Side-chain swaps in a minibinder against a DOMON-like protein

The starting design was a 64-residue minibinder modelled against a DOMON-like domain-containing protein from Synechococcales. All structures and effects described here were predicted, and none rests on a binding measurement.

Target sequence: MSRQHRSLHPFEASADAEAFSLEAWISRFPGRLQIRYRLAGPMDQLVLPPPAGQPRRRDQLWQSTCFEAFVAHAGQPAYWEVNLSPSGDWNVYRLAGYRAGLEAETGCRSVVSEVKRQPGLLSVDLSLDLAPWFGEAQALDMAVTAVLEHKGETLSYWALAHAGPEADFHDRRGFLLQLQVP

Starting binder: MSAEAFREYYMVVPASLAPEFFRLKAEFRARHPGLEGPEFRLAFYLFLREHLGEAVKLRRRRLH

Predicted complex (target, then binder):
């Protein structure tokens, strides 16, 4: 299947967000999803959780700098939220519909990542094994997003699109990536 | 507003004011080297409001 490239955009043009640009590359394989995030800008102006010795599943990663993906079977209301901290810690949640029925997706046992930290570039690669939680492969609607925590403890919210009056990554109108069965 | 209640929000400064924002941030940080977390956020917001007025906007955080 084709590799897709997208630029992410902050919800608002703000002083903090202006210093950064964010791009993602998305590839789907049988039973697997790969996402590469490249964040360009002054890394010394971001709050970056330090590398974890052993990355693990953790809640509330979105409270700091966090790279995310939202994955739905095409045309279905249920979806998964994938969180990846620059520390390597991760989580995957299943939701029954818009912000409803949130619970950990225990079928997902790991999210493999590689994080490279340079003064002007943060590179985050993640691989999500879909086979343990999927029966029959289906087309996917997806969003890729990020929360950036800036020093000074301000936030910026980055997505493919912001369809509403507030930053809201769960808004299905932002699931603009369409990924066919590989 | 308490520092804890302020956790529900984040501030936005327009990109057109970026040089002044970063100058004020550096000044505030230098004056308050031990202030961190929610207390820093609230105090810095009030400081920015004092210097930039209504140009500093407050937005509600979305959890998740």
């Amino acid at each position: 299947m084709s590799r897709q490239h997208r630029s992410l955009h902050p919800f608002e043009a703000s002083a903090d967000a202006e210093a950064f640009s964010l791009e993602a590359w998305i590839s789907r394989f049988p039973g697997r999803l790969q996402i590469r995030y490249r964040l360009a800008g002054p890394m010394d102006q971001l709050v970056l959780p330090p590398p974890a010795g052993q990355p693990r599943r953790r809640d509330q990663l979105w409270q700091s700098t966090c790279f995310e993906a939202f994955v739905a079977h095409a045309g279905q209301p249920a979806y998964w939220e994938v969180n990846l901290s620059p520390s390597g810690d991760w989580n995957v949640y299943r939701l029954a519909g818009y912000r409803a029925g949130l619970e950990a997706e225990t079928g997902c046992r790991s999210v493999v990542s590689e994080v490279k930290r340079q003064p002007g570039l943060l590179s985050v690669d993640l691989s999500l094994d879909l086979a343990p939680w999927f029966g029959e492969a289906q087309a996917l609607d997806m969003a890729v997003t990020a929360v950036l925590e800036h020093k000074g403890e301000t936030l910026s919210y980055w997505a493919l699109a912001h369809a509403g009056p507030e930053a809201d990554f769960h808004d299905r109108r932002g699931f603009l990536l369409q990924l066919q069965v590989p | 507003m308490s520092a804890e209640a302020f956790r529900e929000y984040y501030m936005v400064v327009p990109a057109s004011l970026a040089p002044e924002f970063f100058r004020l941030k550096a000044e505030f940080r230098a004056r308050h080297p031990g202030l961190e977390g929610p207390e820093f956020r609230l105090a810095f917001y009030l400081f920015l409001r004092e210097h930039l007025g209504e140009a500093v906007k407050l937005r509600r955080r979305r959890l998740h």

The binder's first strand and following loop lay along target residues 12–18 and 154–157, with a main-chain hydrogen bond from binder Val13 to target Ala15. Its second and third helices covered target Ala15, Asp16 and residues 151–153, while its tail reached target Trp62 and Arg99.

1. Lys25→Arg gave a far lower predicted affinity. The binder's lysine, on the second helix, had touched target Lys151 and Gly152 and hydrogen-bonded to the Lys151 backbone. Arginine kept the charge, yet the variant could not be placed reliably, leaving the cause unclear.

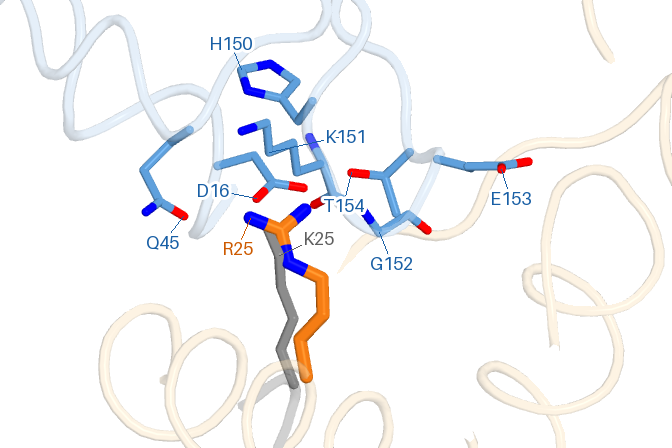
Lys25→Arg overlaid on the earlier pose near target Asp16, Lys151 and Gly152, with the old side chain gray, the new one orange and target residues blue. The close-ups each come from a single predicted structure, whose polar contacts are dashed; the discussion ignores those that don't recur across predictions.

2. With Glu36→Gln, predicted affinity fell sharply. This binder loop residue had made no consistent contact with the target, so the contacts do not explain why the binding mode became uncertain.

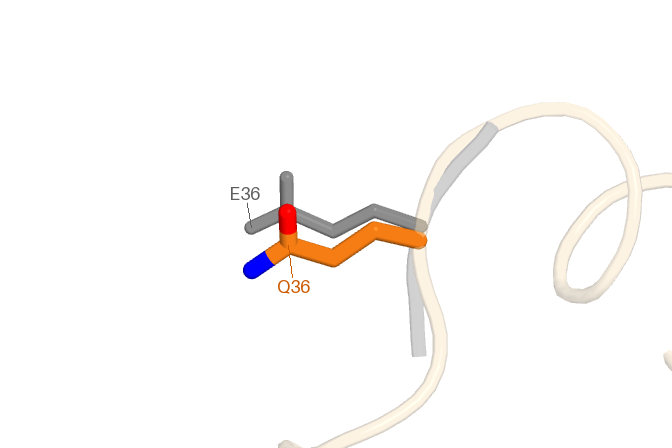
Glu36→Gln overlaid on the earlier pose, with no target residue near enough to draw.

3. Ala15→Arg + Arg59→Ala + Arg61→Lys also left predicted affinity much lower. Binder Ala15 had nestled against target Ala13, Ser14 and Glu18, while binder Arg59 paired with target Glu12 and binder Arg61 leaned on target Leu155. No dependable complex emerged, and the three effects could not be separated.

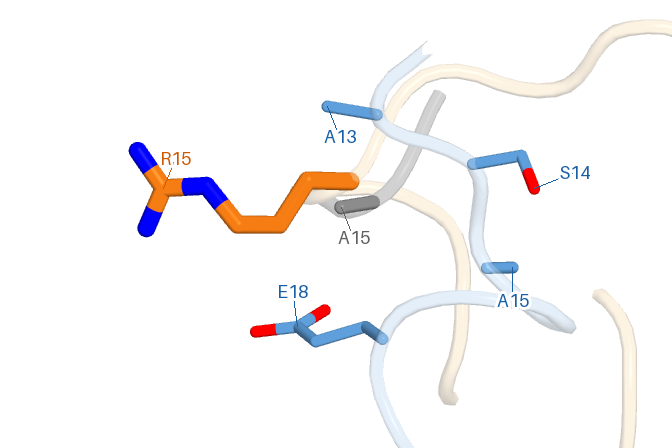
Ala15→Arg overlaid on the earlier pose beside target Ala13, Ser14, Ala15 and Glu18.

4. Val13→Ile lowered predicted affinity steeply. The binder's valine had rested against target Ala15, their backbones hydrogen-bonded. One extra carbon may have disturbed that close fit, though the variant's placement was too uncertain to tell.

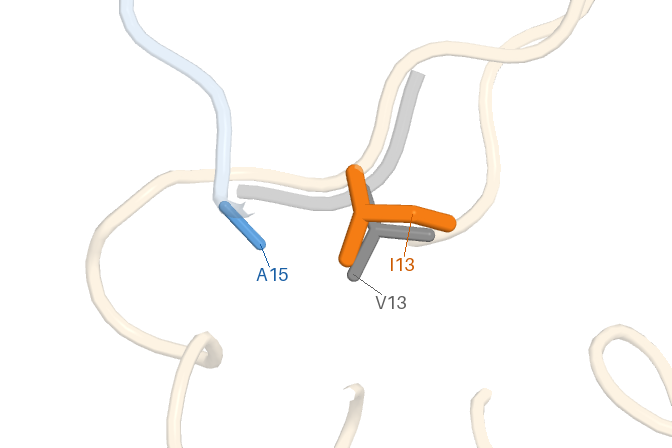
Val13→Ile beside target Ala15.

5. For Ala18→Asp + Phe22→Tyr + Lys25→Leu, predicted affinity was far lower, with no settled binding mode. Binder Ala18 and Phe22 had formed a nonpolar cover over target Ala15. Adding polar groups there was plausibly costly, but leucine also gave up the hydrogen bond to target Lys151.

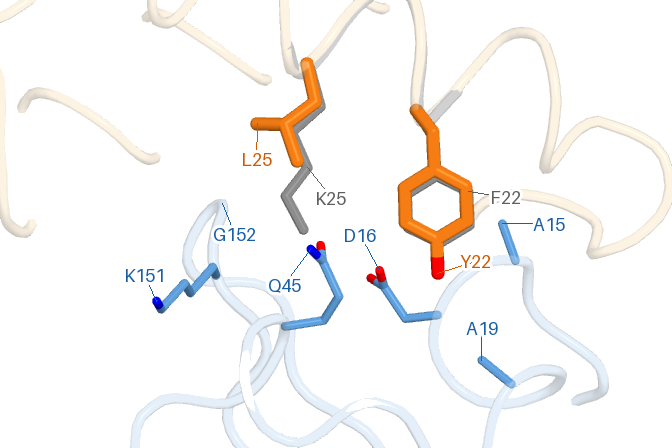
Phe22→Tyr and Lys25→Leu overlaid on the earlier pose near target Ala15, Asp16, Lys151 and Gly152.

6. Tyr10→Val + Ala18→Met + Arg61→Val brought a large drop in predicted affinity. Binder Tyr10 had lain against target Leu155 and Tyr157, and binder Arg61 against that same leucine. Valines may have been too short, or methionine too bulky beside target Ala15; no trustworthy arrangement emerged to distinguish these possibilities.

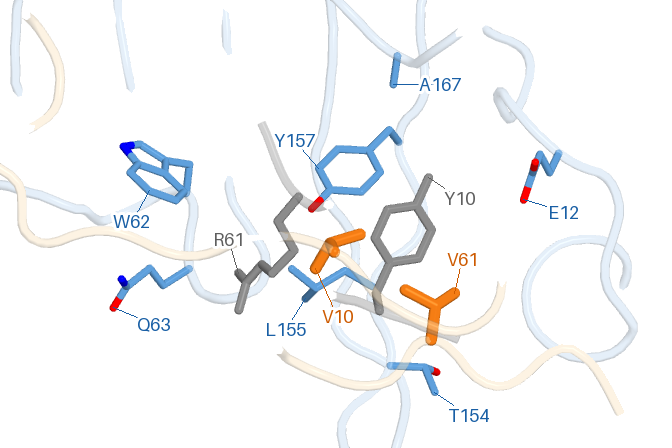
Tyr10→Val and Arg61→Val near target Leu155 and Tyr157.

7. Phe21→Tyr raised predicted affinity. The ring, on the binder's second helix, stayed against target Ala15 and Asp16 and added a hydrogen bond to the aspartate. A hydroxyl beside a carboxylate probably accounted for the gain, although binder Ala15 lost touch with target Ser14. This variant became the working design.

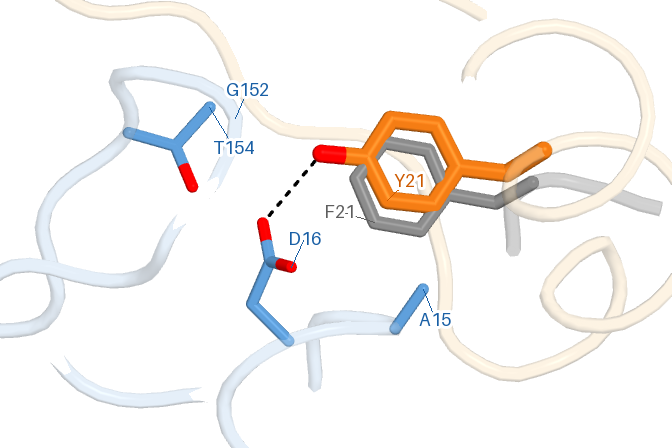
Phe21→Tyr beside target Ala15 and Asp16.

8. After Tyr10→Ile + Val12→Glu + Arg59→Asn, predicted affinity was much lower than the working design's. Binder Val12 had touched target Glu12 and Ser14, so a glutamate there may have met charge repulsion. The ring at binder position 10 and the salt bridge from position 59 were removed too, and the unresolved binding mode singled out no cause.

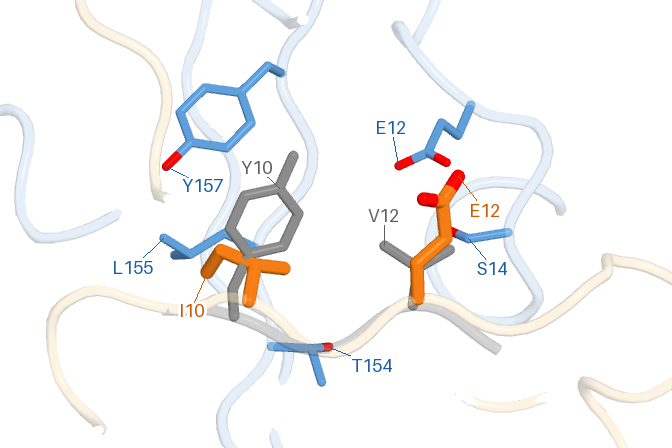
Tyr10→Ile and Val12→Glu overlaid on the earlier pose near target Glu12, Ser14, Leu155 and Tyr157.

9. Val13→Ser sent predicted affinity far lower, again without a credible placement. Serine could in principle keep the backbone bond to target Ala15. Taken with the isoleucine result, this suggested that valine's particular size and shape helped position the binder loop.

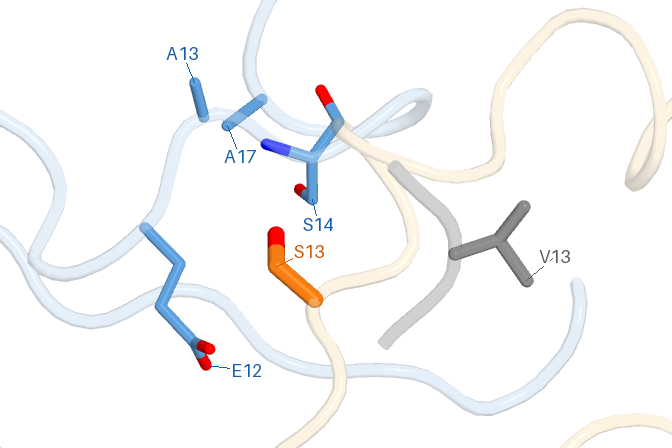
Val13→Ser overlaid on the earlier pose near target Glu12, Ala13, Ser14 and Ala17.

10. Predicted affinity was higher with Ala15→Pro. The binder's alanine had touched target Glu18 and made a backbone hydrogen bond with target Ala13. Proline gave up that bond but fitted against target Ala13, Ser14 and Glu18, perhaps also stiffening the loop. Elsewhere, binder Met11 and Arg62 gained backbone bonds to target Thr154 and Tyr157, respectively. The swap was kept.

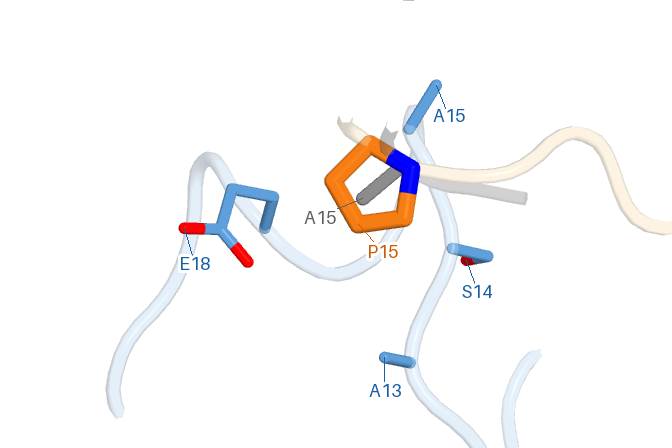
Ala15→Pro beside target Ala13, Ser14, Ala15 and Glu18.

11. Lys25→Arg + Arg62→Pro gave higher predicted affinity, and both were carried forward. Binder Arg25 retained the salt bridge that lysine had by then formed with target Asp16, and traded a hydrogen bond to target Lys151 for one to target Gln45. Binder Pro62 sat against target Tyr157 and Ala167, sacrificing hydrogen bonds but removing a positive charge near target Arg99. Since Lys25→Arg alone had fared badly in the starting design, its effect apparently depended on the other swaps.

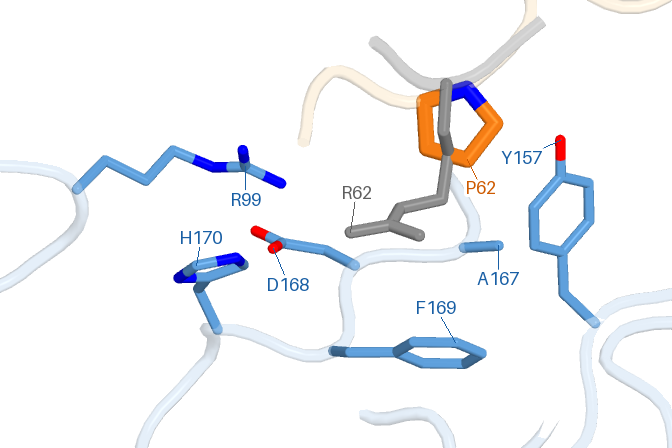
Arg62→Pro near target Arg99, Tyr157 and Ala167.

12. With Ala3→Val + Arg59→Asn + Leu63→Glu, predicted affinity rose, making this the working design. Binder position 3 stayed out of steady contact. On the second strand, binder Asn59 hydrogen-bonded to target Glu12, while binder Lys57 took over the salt bridge. Binder Glu63 preserved the backbone bond to target Arg99, whose charge may have suited an acidic neighbour. Binder Met11 and Arg41 also gained hydrogen bonds to the target. No single swap could be credited.

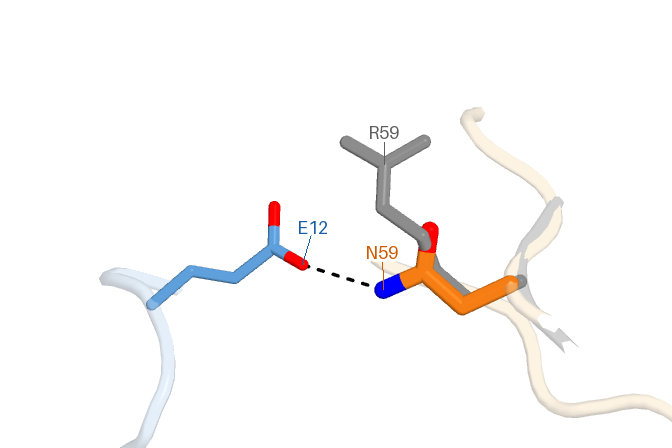
Arg59→Asn beside target Glu12.

13. Lys57→Tyr made predicted affinity much lower. The tyrosine touched and hydrogen-bonded to target Glu12, but could not replace the lysine's charge pairing, a likely reason for the drop. The salt bridge from binder Arg29 to target Glu153 also disappeared, as did the bond from binder Met11 to target Thr154.

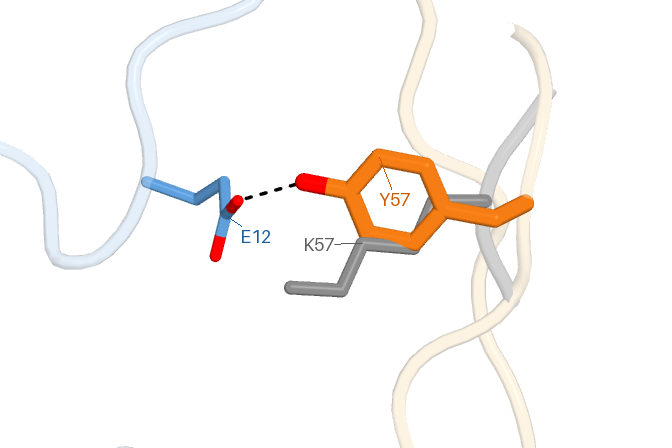
Lys57→Tyr beside target Glu12.

14. Under Pro15→Arg, predicted affinity ended far lower. The arginine formed a salt bridge with target Glu18 and a backbone bond with target Ala13, but lost proline's contact with target Ser14. Binder Val13 no longer nestled against target Ala15, and binder Arg29 lost its salt bridge. A compact residue seemed more valuable here than an added ion pair.

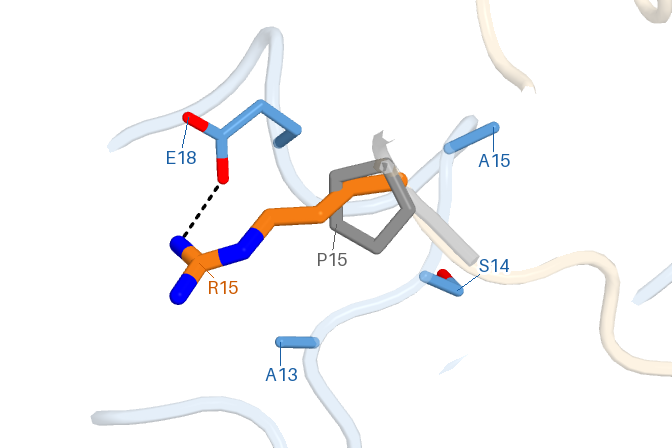
Pro15→Arg beside target Ala13, Ser14, Ala15 and Glu18.

15. Lys57→Phe + Glu63→Ile resulted in lower predicted affinity. Phenylalanine merely rested against target Glu12, and isoleucine kept the backbone bond to target Arg99. Losing the lysine's salt bridge would fit the tyrosine result, though the second swap may have contributed. Neither was kept.

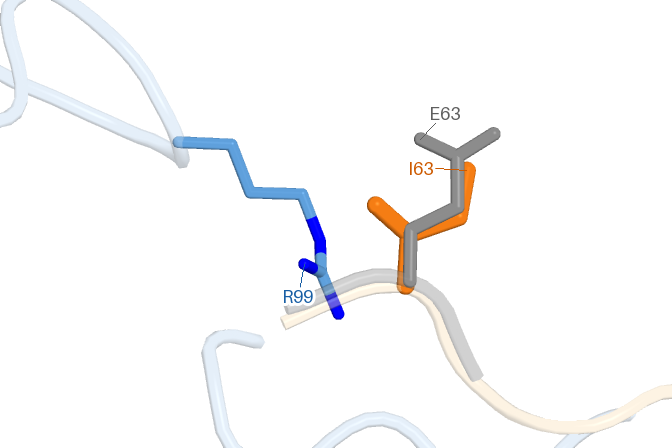
Glu63→Ile beside target Arg99.

The best design was variant 12, with a confidently modelled interface and far higher predicted affinity than the start. It carried Ala3→Val + Ala15→Pro + Phe21→Tyr + Lys25→Arg + Arg59→Asn + Arg62→Pro + Leu63→Glu.

Final binder: MSVEAFREYYMVVPPSLAPEYFRLRAEFRARHPGLEGPEFRLAFYLFLREHLGEAVKLNRRPEH

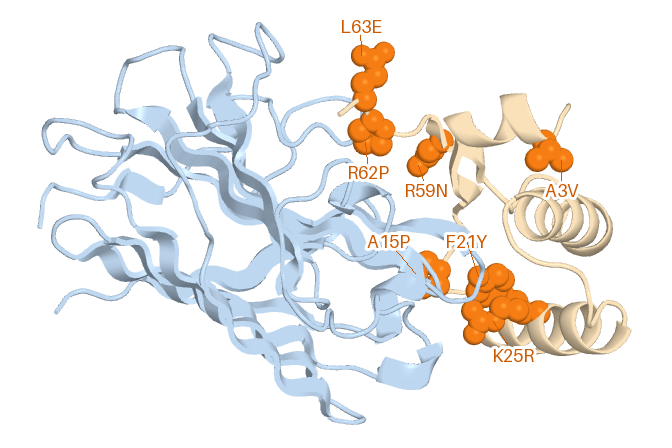
The final complex, with the target pale blue, the binder pale orange and side chains differing from the start as orange spheres.

For this target, the predictions favor a close fit along its residues 12–18, with valine at binder position 13 and proline at 15, and partners for its acidic groups: binder Tyr21 for target Asp16 and binder Lys57 for target Glu12. With support only from combined swaps, they also favor binder Arg25, Asn59, Pro62 and Glu63, nonpolar residues at 12, 18 and 22, and a ring at 10. Binder Arg29, Phe40, Arg41 and Phe44 covered target residues 151–153 but were never varied. The predictions argue against isoleucine or serine at binder position 13, arginine at 15, aromatic rings at 57 and, for unexplained reasons, glutamine at 36.